# Designing a minibinder against a Stenotrophomonas 2OG-Fe(II) oxygenase

Target, a 2OG-Fe(II) oxygenase from Stenotrophomonas (possibly a single domain): MIGYEVLRERFQLDGYVHFDLRAFVPSIADVVERVASIGEDRWSFIVKNRDGEHDLCSSDKVEASRQHAIADRDRELGRFAFSFRWMPDSRENADVEALQAMKQLMASRPVLELLGKVTGRVPLTVSQFYLSWFEHGHFLGTHCDPGQSFGVALSLTKEWDPNHGGLTVVLPDGEKEPAACLVPALFTLLVFDTSARRIPHFVSAVTAPARRRRITAVARYRA

Starting binder: SLEEKLEEHIKTLSEENRKKAIEAKKEAFEAYEEMIEKYGDLPPEEFLRRLFRKARNLVQKEEGSVEANKKFLDLMEDVLEEKYKEWLEEQ

All structures and outcomes here were computed, and none was checked by experiment.

## Step 1: E33D

The binder's E33, on helix 2, had no steady contact with the target. Shortening it to aspartate gave what was expected to be a stronger binder, which became the template, the design on which further mutations were made. D33 made no steady contact either. Elsewhere, the binder's E77 no longer sat near the target's like-charged E92, which may have eased repulsion, though the link to position 33 was unclear.

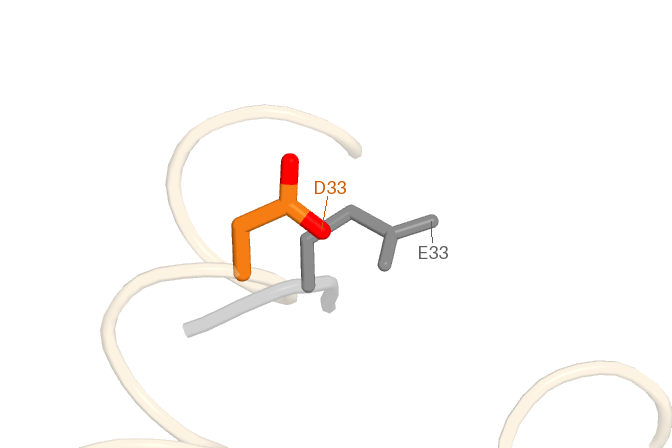
E33D, with the old side chain in gray and the new in orange; target residues, blue in these close-ups, are too distant to appear. Each close-up shows one of several predicted models, with close polar atoms joined by dashes; the text follows the consensus of the predictions, so the two can differ.

## Step 2: F52Y

F52, on binder helix 3, lay against the target's loop residues R91 and E92. With tyrosine there, the design was predicted to bind more strongly and took over as the template. Y52 kept both contacts, while the binder's R53 gained packing and a salt bridge with E92. A ring bearing a hydroxyl probably suited this charged surface better than a wholly nonpolar one.

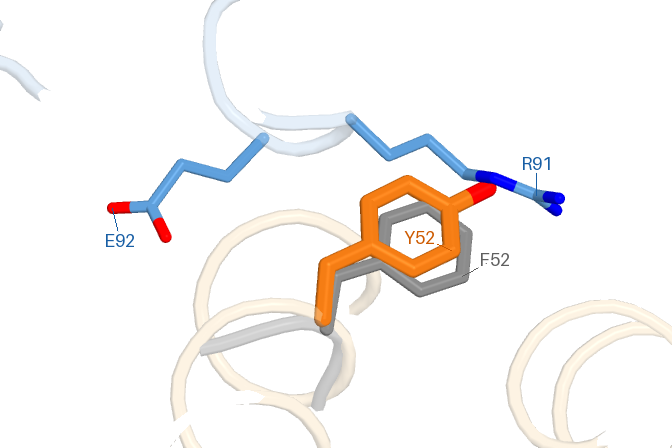
F52Y with the target's R91 and E92.

## Step 3: R50D and R53I

Both arginines were on binder helix 3. R50 touched the target's C57, hydrogen-bonded to S59 and formed a salt bridge with D60. R53 rested on the target's D55, C57 and E92, pairing with the charge of E92.

The variant was expected to be a far weaker binder, so the template stayed. It could not be placed on the target with confidence. Removing two positive charges and adding a negative one beside an acidic patch was a likely cause, but the two mutations could not be judged separately.

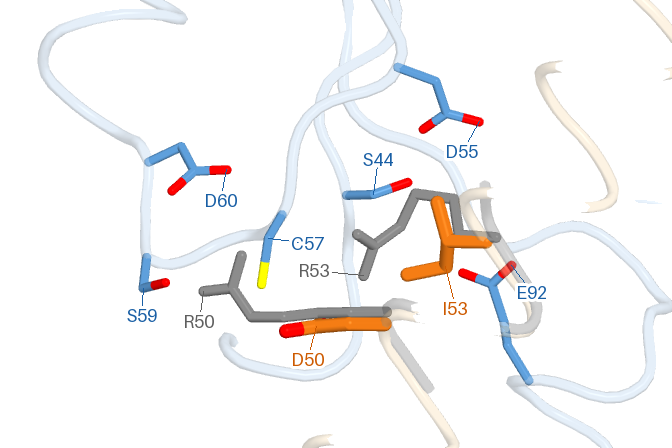
R50D and R53I laid onto the template's pose, with the target's S44, D55, C57, S59, D60 and E92.

## Step 4: R49H and R53N

On binder helix 3, R49 touched the target's E92 and the similarly charged R42, while R53 reached D55, C57 and E92. Replacing both weakened predicted binding, and the pair was dropped.

The binder shifted on the target. H49 contacted D55, L56, C57 and E92, hydrogen-bonding to the last, and N53 touched only D55. The binder's R50 lost the target's C57 and S59, and its R56 lost a salt bridge to D55. New contacts with the target's P88 and Q128 apparently did not compensate, and the binder's E46 now approached the target's acidic D60.

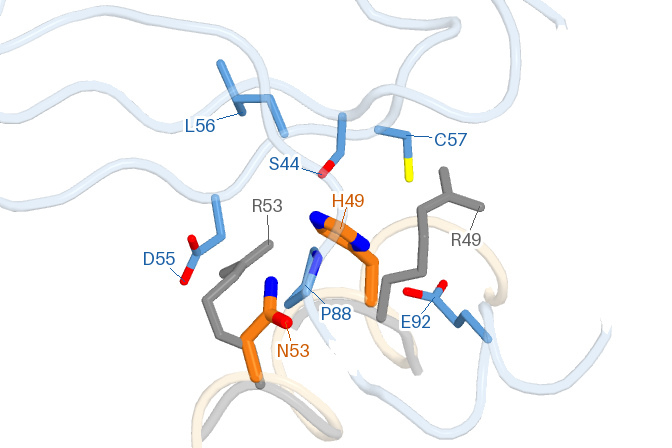
R49H and R53N, with the old binder laid onto the new pose, near the target's S44, D55, L56, C57, P88 and E92.

## Step 5: R49K

This mutation preserved the positive charge of the binder's R49, which lay against the target's R42 and E92. A much weaker binder was expected, and arginine was retained. K49 still touched E92 and stayed near the charge of R42, but no longer packed against it. The binder's R50 also lost its hydrogen bond to the target's S59, and R53 its packing on E92. Arginine's broad, flat tip may have supported this arrangement in a way that charge alone could not.

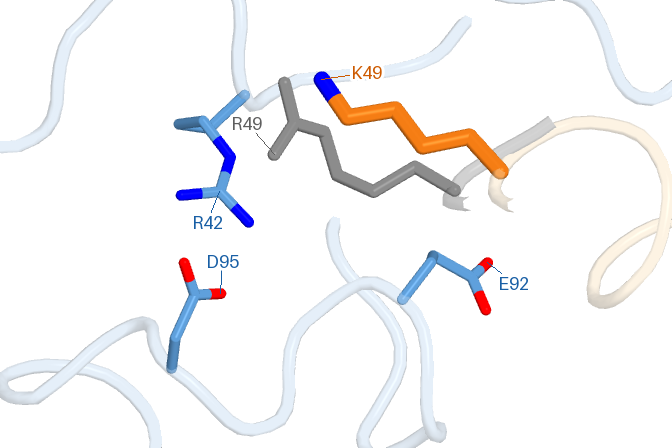
R49K beside the target's R42, E92 and D95.

## Step 6: L75K

L75, on binder helix 4, did not touch the target consistently. Lysine left predicted binding about the same and was not adopted. K75 also stayed clear, and a new hydrogen bond from the binder's K70 to the backbone of the target's S127 brought no evident benefit.

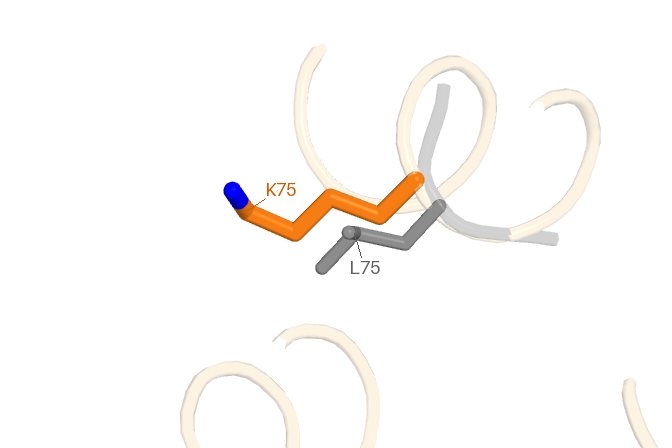
L75K, with no target residue close enough to draw.

## Step 7: E45D

In the template, E45 on binder helix 3 had no lasting target contact. The aspartate variant was expected to bind about equally well, and the template stood. D45 kept the charge and found no partner, so the interface probably felt little difference.

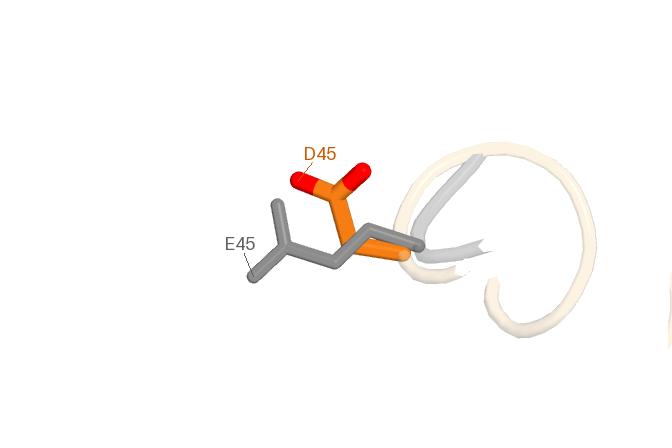
E45D, with no target residue in range.

## Step 8: R56S and E77K

R56, on binder helix 3, formed salt bridges with the target's D55 and E92. E77, on helix 4, lay against the target's R91 and paired with its charge. Together the mutations were predicted to make a far weaker binder and were discarded. No reliable binding position emerged. Serine could not bridge two acids, and lysine would face a positive arginine, so either or both could have been responsible.

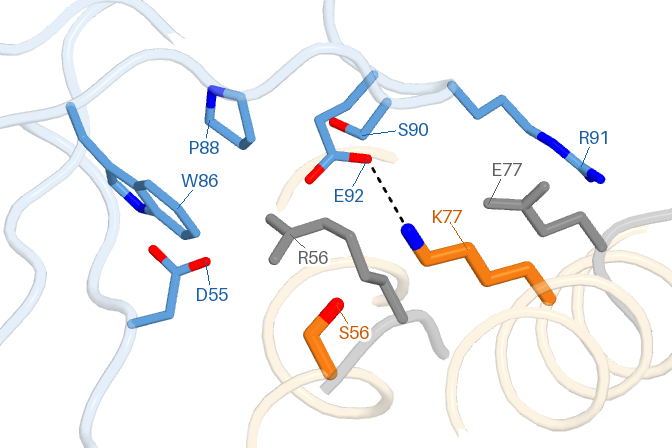
R56S and E77K with the target's D55, W86, P88, S90, R91 and E92.

## Step 9: M76L and E77Q

On binder helix 4, M76 had no steady target contact, whereas E77 had its packing and salt bridge with the target's R91. This variant was expected to be a stronger binder, and both mutations entered the template.

L76 remained out of contact. Q77 still lay against R91, with a hydrogen bond replacing the salt bridge, while the binder's R53 let go of the target's E92. With the binder's D78 and E81 available to balance R91, a neutral polar partner may have sufficed. Leucine might instead have helped the binder's own packing, and neither mutation was tested alone.

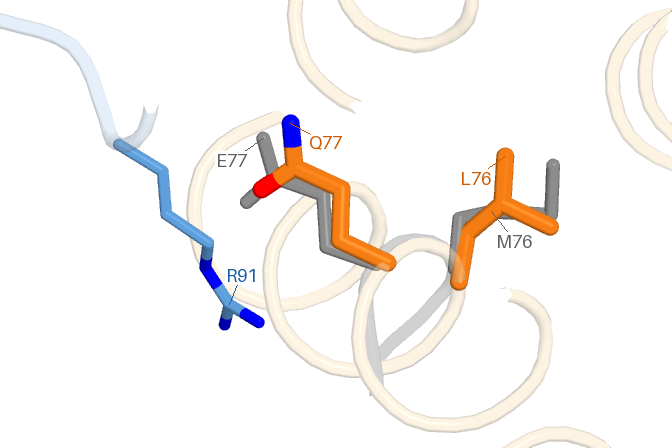
M76L and E77Q, with the target's R91.

## Step 10: S1G and E15P

Neither S1, at the binder's N-terminus, nor E15, on helix 2, engaged the target steadily. Expected binding was essentially unchanged, and the pair was not kept. The new residues also lacked steady contacts, which probably explained the indifference.

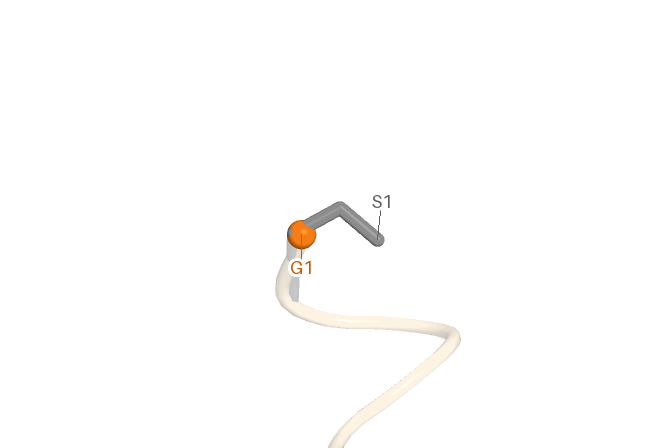
S1G, with no target residue nearby.

## Step 11: D41N

D41 sat in a binder loop without a regular target partner. Neutralizing it produced a comparable predicted binder, so the template was unchanged. N41 found no partner either, suggesting that this charge mattered little.

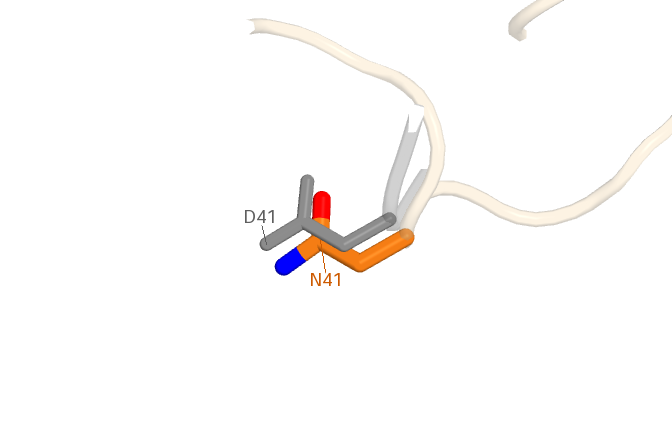
D41N, too far from the target for any of its residues to be drawn.

## Step 12: N69F

N69, on binder helix 4, made no persistent contact with the target. Phenylalanine was expected to give a much weaker binder and was rejected. The complex had no dependable modelled arrangement. The contacts did not explain this, although a bulky ring might have disturbed the packing of the binder's helices.

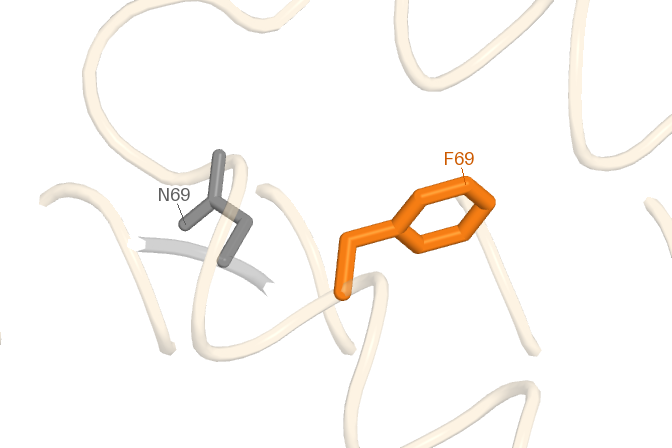
N69F laid onto the template's pose, with no target residue within range.

## Step 13: E37K

The binder's E37, on helix 2, had no stable target contact. Reversing its charge made little difference to predicted binding, and glutamate stayed. K37 was likewise unengaged, presumably too remote for its charge to matter.

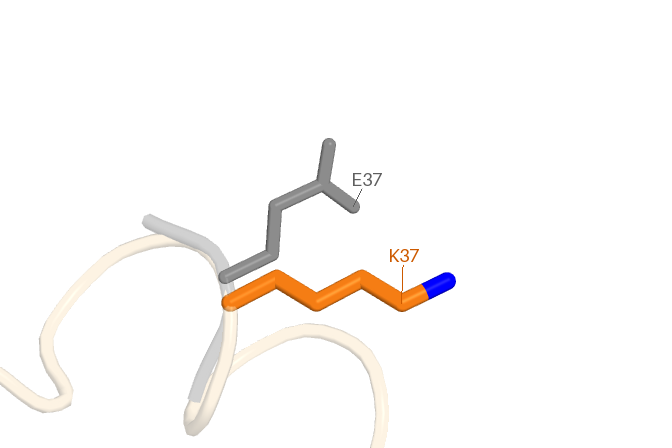
E37K, with no target residue near enough to show.

## Step 14: E15P

The binder's E15, which lacked steady target contacts, was now mutated alone. The result was expected to bind much like the template and was not carried forward. P15 gained no contact. Proline often disrupts helices, but its position near the start of helix 2 may have made it tolerable.

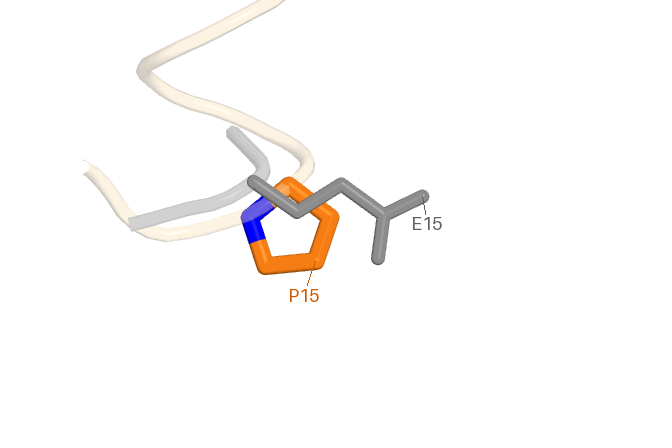
E15P, with no target residue in the vicinity.

## Step 15: R50Y

The binder's R50 held the target's C57, S59 and D60 through packing, a hydrogen bond and a salt bridge, respectively. With tyrosine, predicted binding fell sharply, so R50 remained. Y50 kept only the C57 contact. The binder's R53 regained packing on the target's E92, and N57 gained a hydrogen bond to the backbone of D55. These apparently could not replace a long, positive side chain reaching S59 and D60, a reading consistent with step 3.

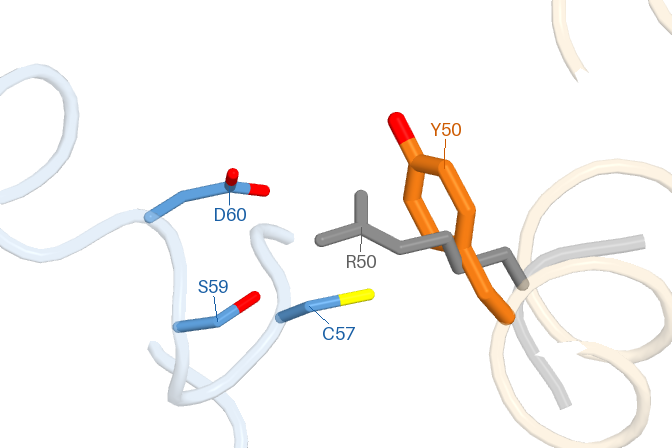
R50Y against the target's C57, S59 and D60.

## Step 16: D78Y

D78, on binder helix 4, formed a salt bridge with the target's R91. The tyrosine variant was expected to be a far weaker binder and was set aside. Y78 rested against R91 without pairing with its charge, and the backbone hydrogen bond between the binder's D74 and R91 disappeared. A small acid probably held this arginine in place better than a large neutral ring.

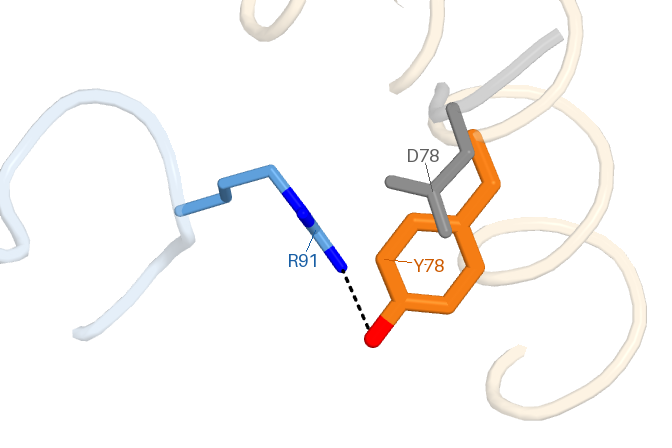
D78Y beside the target's R91.

## Step 17: R53S

The binder's R53 now lay on the target's D55 and C57, with a salt bridge to D55. Serine yielded a weaker predicted binder, leaving the template intact. S53 touched only the target's E92. The loss of reach and positive charge was the likely reason, and it also fitted the isoleucine and asparagine variants, though those carried second mutations.

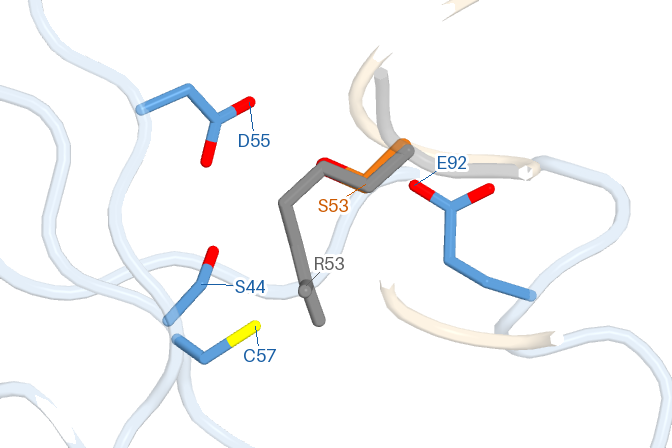
R53S with the target's S44, D55, C57 and E92.

## The resulting design

The best design was the template from step 9, carrying E33D, F52Y, M76L and E77Q. Its interface was modelled with confidence, and it was expected to be a far stronger binder than the starting sequence.

Final binder: SLEEKLEEHIKTLSEENRKKAIEAKKEAFEAYDEMIEKYGDLPPEEFLRRLYRKARNLVQKEEGSVEANKKFLDLLQDVLEEKYKEWLEEQ

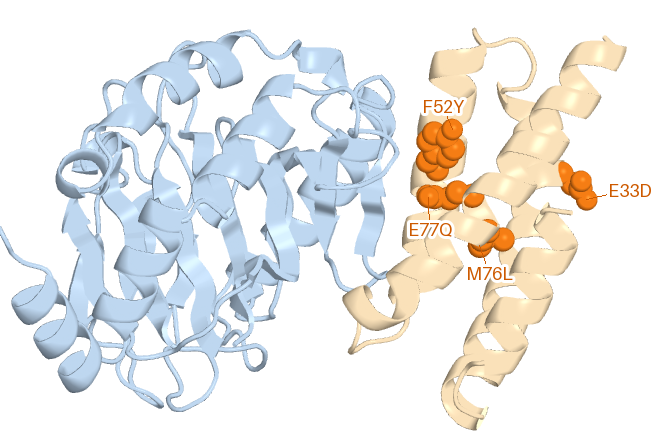
The final complex, with the target in pale blue, the binder in pale orange and the side chains that differ from the start as orange spheres.

## What this target wants from a binder

On binder helix 3, the predictions favored arginines facing the target's acids: R49 against E92, R50 reaching S59 and D60, R53 pairing with D55, and R56 bridging D55 and E92. R56 was only tested alongside another mutation. At position 52, tyrosine was preferred to phenylalanine against the target's R91 and E92.

On helix 4, they favored surrounding the target's R91 with the acids D74, D78 and E81, of which only D78 was tested. Neutral, hydrogen-bonding Q77 suited this site when paired with L76.

The predictions argued against shortening or neutralizing the interface arginines, lysine at 49 and tyrosine at 50 or 78, and less conclusively against a positive charge at 77. Most mutations away from the interface changed little, but the preference for aspartate at 33 and the penalty for phenylalanine at 69 showed that such positions could still affect predicted binding.